The target is a zinc/iron-chelating domain-containing protein from Gammaproteobacteria: MTRQCQPCTACCDGWVQITVKGCEAYPGHPCPHSTGQGCDDYENRPVNPCRNFECAWIKQGSRLPDDFRPDECGALVIDHVLTWEGLVVDLAVPVGREIPEKTLNWLMQEAEKKMRPLIYQMQDPEVDELEKNPLTLAYGPPAFQQWVMQQQAEGRKLW

The starting binder is a nanobody (VHH): QGQLVESGGGLVQPGGSLRLSCADAGSTSNILYTGWYRQAPGKERELVARIALNGNIRYADFVKGRFTISRDNAKSTLYLQMNSLKPEDTAMYYCAKEVLPGPPRPYTYWGQGTRVTVSA

Backbone model:
């Protein structure tokens, strides 16, 4: 059975930062066309970012379980956002303030099994409002975790 | 992991300034926060200022623009610039880092503290 994005709107709701037709989407500021049940301008979606984007769940041959549609599991996974020391690195962003513990545990176990380090995000638990730049965390070998910390300390973007 | 050493405390008159330093000799995984706390005699330890992993800074309400937290990444040193000091700022000041070293269970490393006395 082929997976379909609708009714999921997680990638349009600002959990992944994108610009659509000049409108910036980020945490707390969804794309204006996201209805929570789909895109109300679906037929006019631009090639970038909308038509070209596939989250890890929707991709043909996806490694993710059926119930890992982002709006169902609470995380949006993007495969291969960078390569570190020859290893493919994946990104998981929360649909909300943080990734649910069950979902995150599964992703961490998968990262270990496949030898694919994980970068994941959460909102600052001490801040009530949604921040545009959430906290970015690393799961993987100690050298990977240190490398991610150093990149962030130097103000460098990771993906 | 997590050896923090504070310095820069001392005795200062009201309205004076001090700069606290915190050297971090430890290696580090997923630091959520690094920051300054203080504890006055007979009171509980309270946040003064902290820097989150994403660089965002939070100050306690009592700071009211008088203190500035900063970090020198090349020296692995955290600073607290304290201006317009008041007698109520008298306390032991601690450097701290809160880490998330695996499955989500944060814990905090503390320095030994440096004493700040603002005498009227």
């Amino acid at each position: 059975m082929t997976r379909q994005c609708q009714p999921c709107t997680a990638c349009c709701d600002g959990w992944v930062q994108i610009t659509v037709k000049g409108c910036e989407a980020y945490p707390g500021h969804p794309c204006p066309h996201s209805t929570g049940q789909g895109c109300d301008d679906y037929e006019n979606r631009p090639v970038n970012p909308c038509r070209n984007f596939e989250c890890a769940w929707i991709k043909q041959g996806s490694r993710l379980p059926d119930d890992f549609r982002p709006d169902e599991c609470g995380a949006l996974v993007i495969d291969h956002v960078l390569t570190w020391e020859g290893l493919v690195v994946d990104l998981a962003v929360p649909v909300g303030r943080e990734i649910p513990e069950k979902t995150l545990n599964w992703l961490m176990q998968e990262a270990e099994k496949k030898m694919r380090p994980l970068i994941y995000q959460m909102q600052d638990p001490e801040v009530d409002e949604l921040e545009k730049n959430p906290l970015t965390l690393a799961y993987g070998p100690p050298a990977f975790q240190q490398w991610v910390m150093q990149q962030q300390a130097e103000g460098r973007k990771l993906w | 992991q997590g050896q923090l050493v504070e310095s820069g405390g001392g005795l200062v008159q009201p309205g004076g300034s001090l700069r606290l330093s915190c050297a971090d000799a430890g290696s580090t995984s997923n630091i959520l926060y690094t920051g300054w706390y203080r504890q006055a005699p007979g009171k509980e330890r309270e946040l003064v200022a902290r820097i989150a992993l994403n660089g965002n800074i939070r100050y306690a309400d009592f700071v009211k623009g008088r203190f500035t937290i900063s970090r020198d990444n090349a020296k692995s040193t955290l600073y607290l610039q304290m201006n317009s000091l008041k007698p109520e700022d008298t306390a032991m000041y601690y450097c701290a880092k809160e880490v998330l070293p695996g499955p989500p269970r944060p814990y905090t490393y503390w320095g030994q503290g440096t004493r700040v006395t603002v005498s009227a």

The site spans target strands carrying Tyr120, Met122 and Leu135 to Ala138, an acidic loop with Asp124, Glu126 and Glu131, and helical surfaces around Met108 and Met149. Numbering runs sequentially along each chain rather than following an antibody scheme, and CDR1 to CDR3 are the nanobody's binding loops.

Every structure and binding effect here is computed, not measured. Each trial swaps binder residues in the baseline, the best design so far.

## Trial 1: N30F

The starting design has no reliable pose, so the contacts of its CDR1 residue Asn30 are unknown. Does an aromatic ring help here?

N30F underperforms the start in silico and is dropped. The variant cannot be placed reliably either, so no contact explains the result.

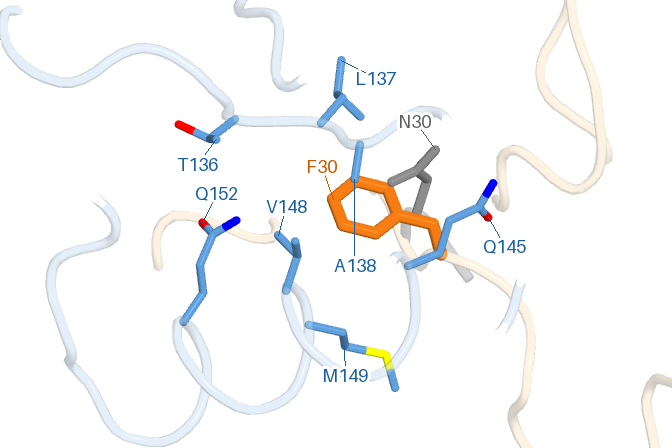
N30F is shown near target Leu137, Ala138 and Met149, with the old side chain gray, the new one orange and target residues blue. The close-ups each come from a single predicted structure, whose polar contacts are dashed; the text follows the consensus of the predictions, so the two can differ.

## Trial 2: Y33W

Tyr33, also in CDR1, likewise has no known partners. What happens when Y33W enlarges its ring?

The variant underperforms in silico, and Tyr33 stays. With the pose still uncertain, the cause is unknown.

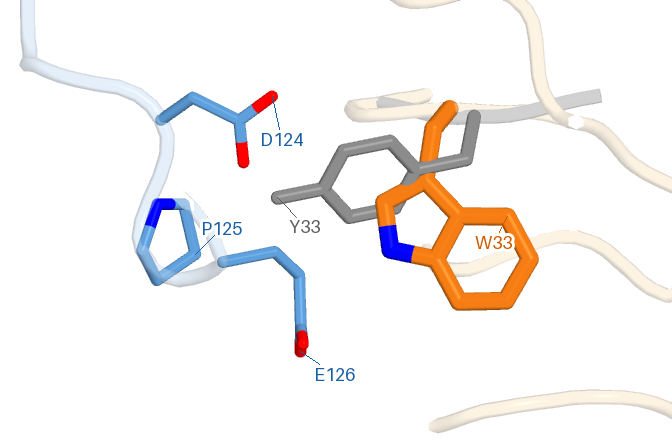
Y33W appears beside target Asp124, Pro125 and Glu126.

## Trial 3: I31T

I31T makes another unplaced CDR1 residue smaller and more polar while keeping its branched shape. Is that a useful trade?

It outperforms the start in silico and becomes the baseline. A credible pose emerges, with Thr31 grazing target Met149. So light a contact hardly explains the gain; perhaps threonine lets the loop settle more easily.

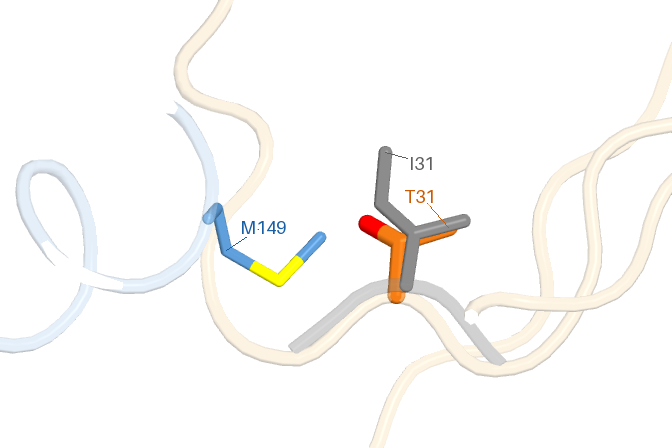
I31T is drawn with target Met149.

## Trial 4: L53N

In CDR2, Leu53 rests against target Leu137 and Met149. How does a polar amide fare among these hydrophobic neighbours?

L53N outperforms the baseline by a wide margin in silico and is carried forward. Asn53 lies against target Leu135 and hydrogen-bonds to the backbone of Thr136, while binder Pro103 gains contact with target Leu104. The amide probably fixes CDR2 against the strand through a bond that leucine's side chain cannot make.

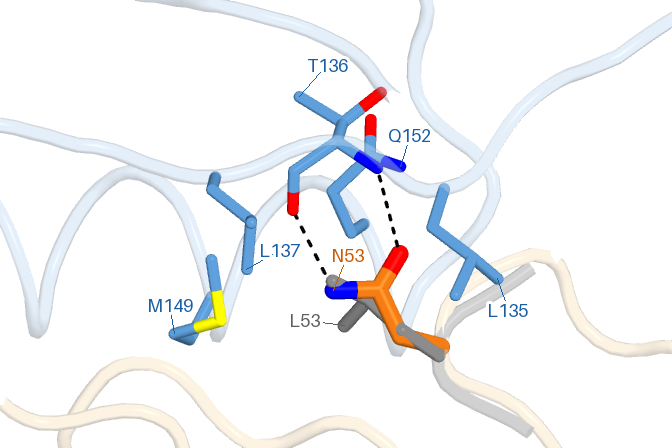
L53N is shown among target Leu135, Thr136, Leu137 and Met149.

## Trial 5: R50L

Arg50 in CDR2 forms salt bridges with target Asp124 and Glu126. Can an uncharged leucine take its place?

In silico, R50L underperforms badly and is discarded. Leu50 finds no lasting partner. Binder Tyr33 also loses target Glu126, and binder Pro103 loses target Leu104. Binder Glu98 no longer sits near the like charge of target Glu126, but any relief is insufficient. Arginine seems to anchor the acidic loop and support the surrounding interface.

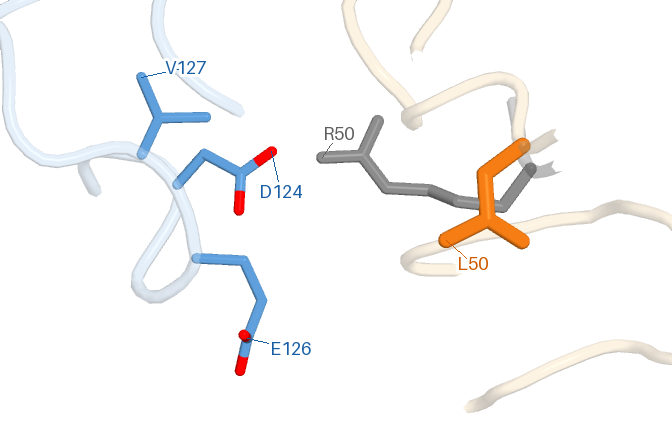
R50L appears with target Asp124, Glu126 and Val127.

## Trial 6: R58L

Another CDR2 arginine, Arg58, only brushes target Glu126. What does the same swap do here?

R58L ties with the baseline in silico, and Arg58 is retained. Leu58 makes no persistent contact, but there was apparently little to lose. A charge's value seems to depend on how firmly it engages its partner.

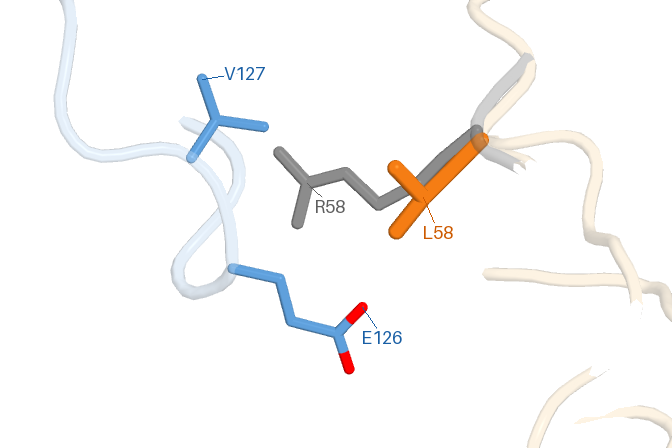
R58L is drawn beside target Glu126 and Val127.

## Trial 7: T28I/N53Y

Thr28 in CDR1 skims target Gln146, while binder Asn53 engages target Leu135 and the Thr136 backbone. What follows when T28I/N53Y makes both more hydrophobic?

The pair underperforms heavily in silico and is dropped. No dependable pose remains. Replacing the Asn53 amide with a bulky ring is a plausible cause, though the swaps are not tested separately.

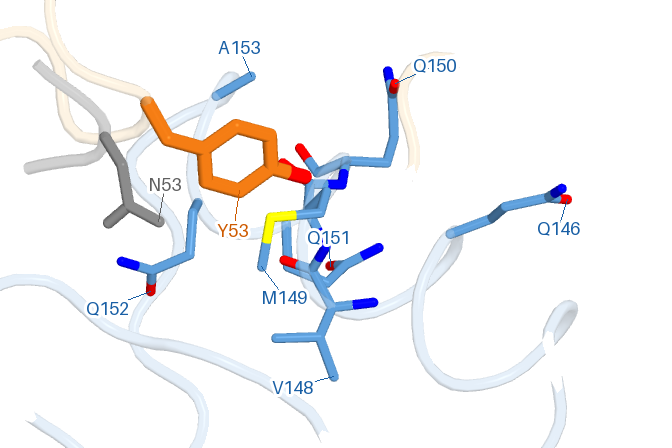
N53Y, laid onto the earlier design's pose, is shown near target Met149, Gln152 and Ala153.

## Trial 8: N53I

Asn53 combines contact with target Leu135 and a hydrogen bond to the strand's backbone. How does isoleucine, much smaller than tyrosine, compare?

N53I greatly underperforms in silico, so Asn53 stays. Ile53 nestles against target Leu135, Met149 and Gln152, but the bond to Thr136 is gone. Added packing appears to be a poor substitute for that directional interaction.

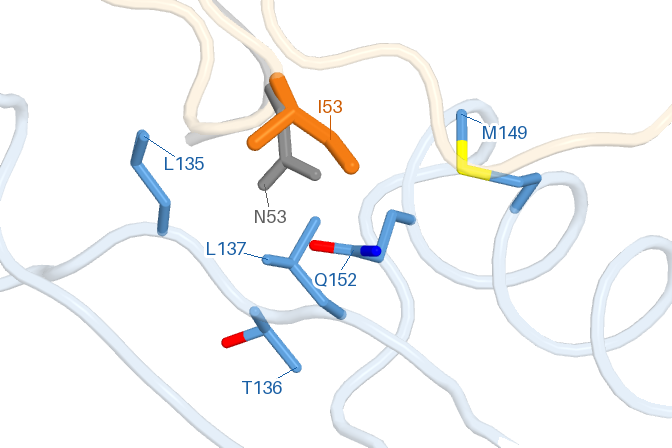
N53I appears among target Leu135, Thr136, Met149 and Gln152.

## Trial 9: A52R/R58Y

In CDR2, Ala52 lightly touches target Asp124 and Leu135, and binder Arg58 just reaches target Glu126. Does it pay to relocate the positive charge and add a ring with A52R/R58Y?

This variant underperforms severely in silico, and neither swap is kept. Its placement becomes uncertain. Arginine may be too large for the space alanine occupies, but Tyr58 could also contribute.

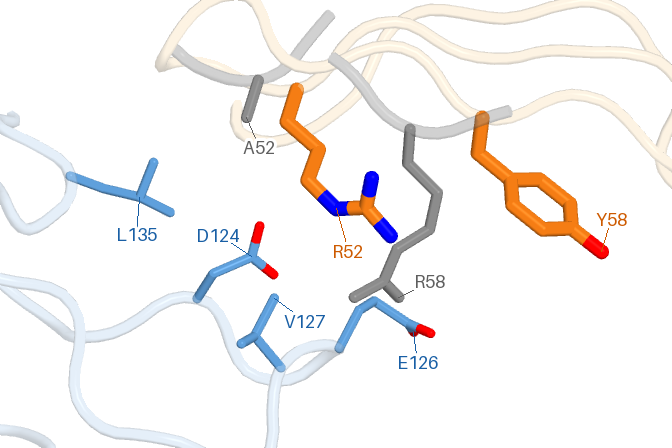
A52R/R58Y is shown with target Asp124, Glu126 and Leu135.

## Trial 10: L32M

Leu32 in CDR1 leans on target Leu137. Does the more flexible methionine change anything?

L32M comes out level in silico, leaving the baseline unchanged. Met32 meets target Pro125 instead, so one hydrophobic contact probably replaces another of similar worth.

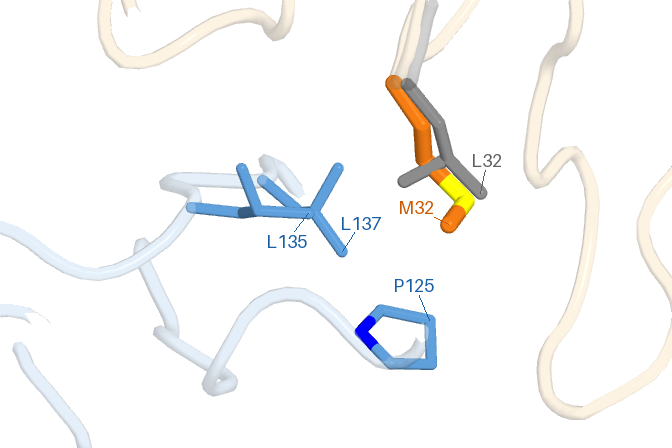
L32M is drawn with target Pro125, Leu135 and Leu137.

## Trial 11: T31S/L100V

Binder Thr31 grazes target Met149, and Leu100 in CDR3 brushes target Tyr120, Met122 and Leu137. What comes of trimming both with T31S/L100V?

The trimmed design underperforms in silico and is set aside. Ser31 faintly contacts target Leu137 and Met149, while Val100 stays near Tyr120 and Leu137 but no longer reaches Met122. A looser fit is possible, though such marginal contacts cannot single out either swap.

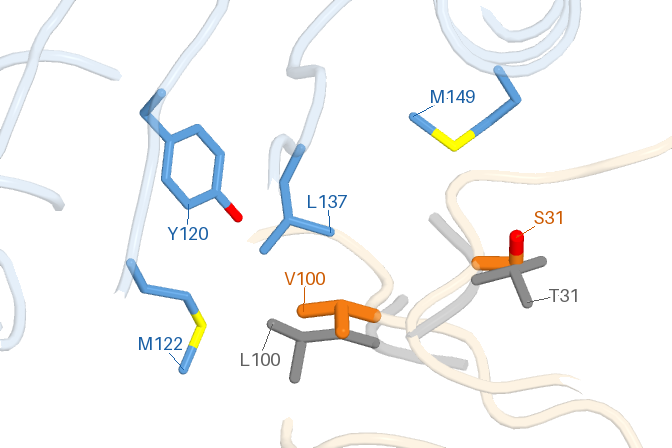
T31S/L100V appears with target Tyr120, Met122, Leu137 and Met149.

## Trial 12: N30Y

In the baseline, Asn30 lies against target Leu137 and Ala138 and hydrogen-bonds to the Ala138 backbone. Would tyrosine suit this spot?

N30Y underperforms by a large margin in silico and is not kept. The binder loses its defined pose. Phenylalanine also fares worse here, suggesting that the position needs a compact amide able to reach the strand's backbone.

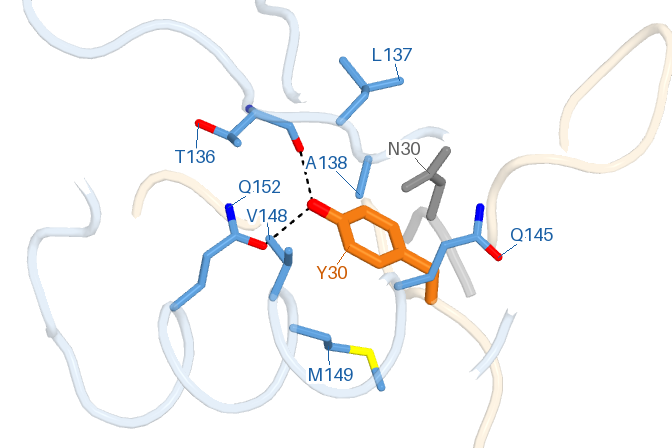
N30Y is shown near target Leu137, Ala138 and Met149.

## Trial 13: S29L/P103L

Ser29 in CDR1 skims target Gln145 and Met149, while Pro103 in CDR3 sits against target Leu104 and Met108. What if both become leucine?

S29L/P103L roughly matches the baseline in silico and is not adopted. Leu29 keeps the same glancing contacts, and Leu103 has no stable partner. The proline's packing may be dispensable, unless the swaps offset each other.

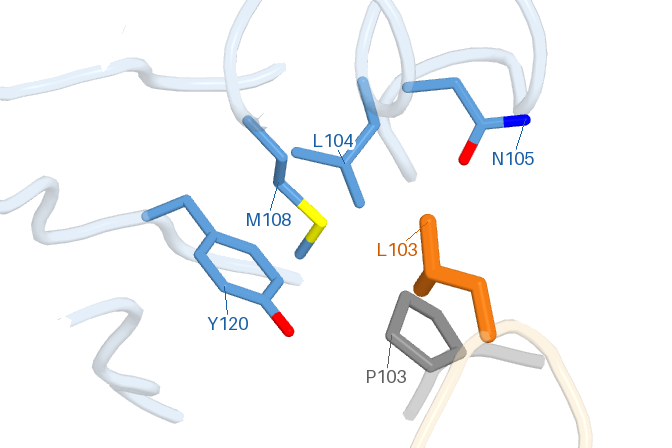
P103L is drawn with target Leu104, Asn105, Met108 and Tyr120.

## Trial 14: T28N

Binder Thr28 makes only slight contact with target Gln146. Does exchanging its hydroxyl for an amide matter?

In silico, T28N performs about as well as the baseline, which stands. Asn28 brushes target Gln146 and Met149, probably too lightly to make a difference.

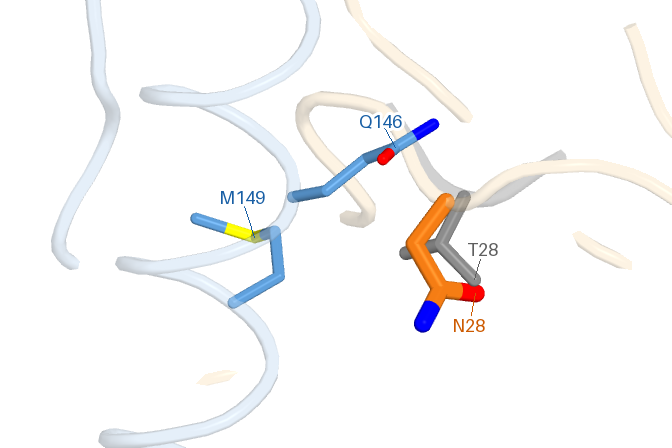
T28N appears beside target Gln146 and Met149.

## Trial 15: S29F/P104H

Binder Ser29 lies at the fringe of target Gln145 and Met149, and Pro104 in CDR3 just reaches target Glu101. How does S29F/P104H fare, with an aromatic ring at each position?

The pair outperforms in silico and becomes the baseline. Phe29 still only grazes the same residues, and His104 holds no steady contact. Elsewhere, binder Thr28 now meets target Pro142 and bonds through its own backbone to Gln145. Binder Asn30 gains target Met149, while binder Leu32 leaves target Leu137. The benefit may come from CDR1 reseating, but neither swap can be credited alone.

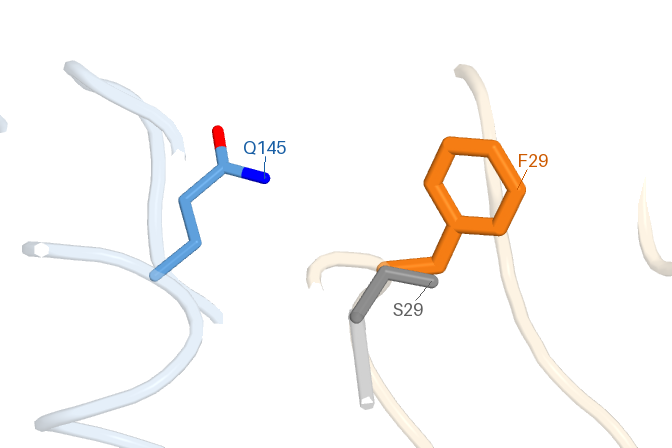
S29F is shown with target Gln145.

## Trial 16: Y33H/N54L

Binder Tyr33 hydrogen-bonds to target Asp124 and lies against it and Glu126. Asn54 in CDR2 bonds to target Glu131 and the Asn133 backbone while touching Leu135. Can histidine and leucine fill these roles?

Y33H/N54L underperforms sharply in silico and is discarded. No trustworthy pose remains. Leucine lacks the amide's bonding groups and histidine has less reach than tyrosine, so either or both could be responsible.

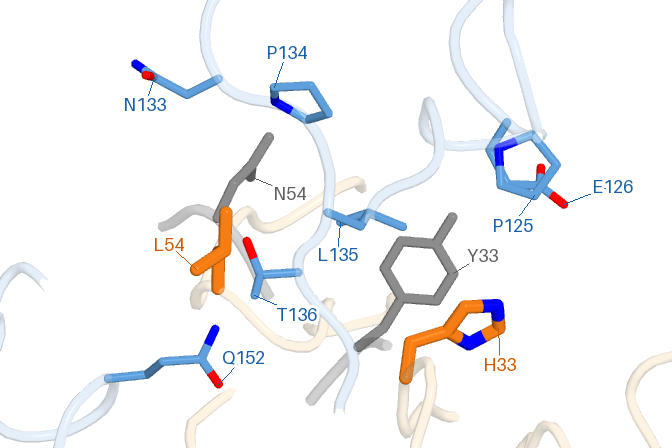
Y33H/N54L is drawn near target Glu126, Asn133 and Leu135.

## Trial 17: N53F

Binder Asn53 still touches target Leu135 and bonds to the Thr136 backbone. What does phenylalanine do in this baseline?

N53F strongly underperforms in silico, and asparagine remains. The variant cannot be placed with confidence. As with leucine, isoleucine and tyrosine, the likely shortcoming is the absence of a short amide to meet the backbone.

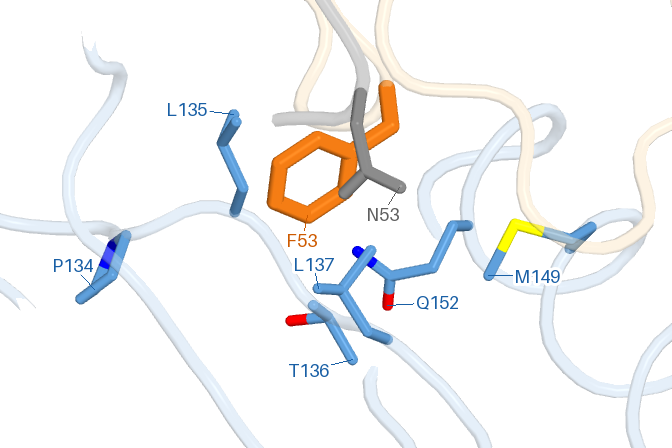
N53F, laid onto the earlier design's pose, appears with target Leu135, Thr136 and Leu137.

## The resulting design

The best design carries S29F/I31T/L53N/P104H. It far outperforms the start in silico and has a confidently predicted interface.

Its sequence is: QGQLVESGGGLVQPGGSLRLSCADAGSTFNTLYTGWYRQAPGKERELVARIANNGNIRYADFVKGRFTISRDNAKSTLYLQMNSLKPEDTAMYYCAKEVLPGPHRPYTYWGQGTRVTVSA

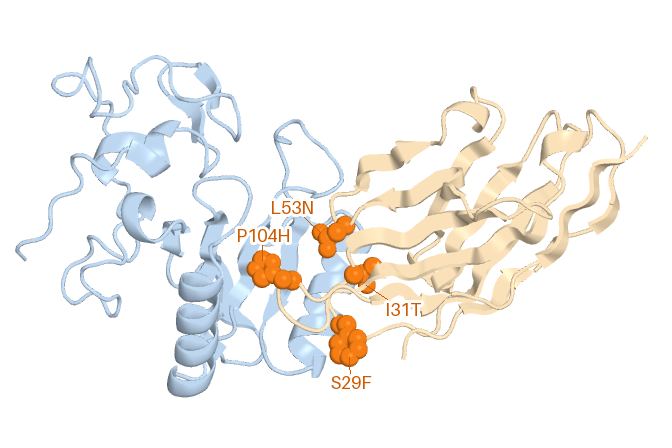
The whole complex shows the target in pale blue and the binder in pale orange, with side chains that differ from the start as orange spheres.

## What this target wants

The predictions favor compact amides along the target's strand and adjoining loop. Binder Asn30, Asn53 and Asn54 bond to the backbones of target Ala138, Thr136 and Asn133, respectively, while resting against nearby leucines. The evidence is strongest at positions 30 and 53, since Asn54 changes only in a pair.

At the acidic loop, they favor a positive Arg50 facing target Asp124 and Glu126, with binder Tyr33 alongside and binder Asn54 and Asn56 bonding to target Glu131. Binder Arg58 ends up salt-bridged to target Glu126, although replacing it in an earlier baseline makes little difference.

Toward the edges, threonine is preferred over isoleucine at binder position 31, and Phe29 with His104 helps as a pair. Positions 28 and 32 tolerate the conservative swaps tried. Framework Asn73 contacts target Ala153 and Glu154, but its importance is untested.

For predicted binding, avoid aromatic rings at position 30, hydrophobic replacements at 53 and loss of the charge at 50. Even where this target looks hydrophobic, the models prefer side chains that can hydrogen-bond to its backbone.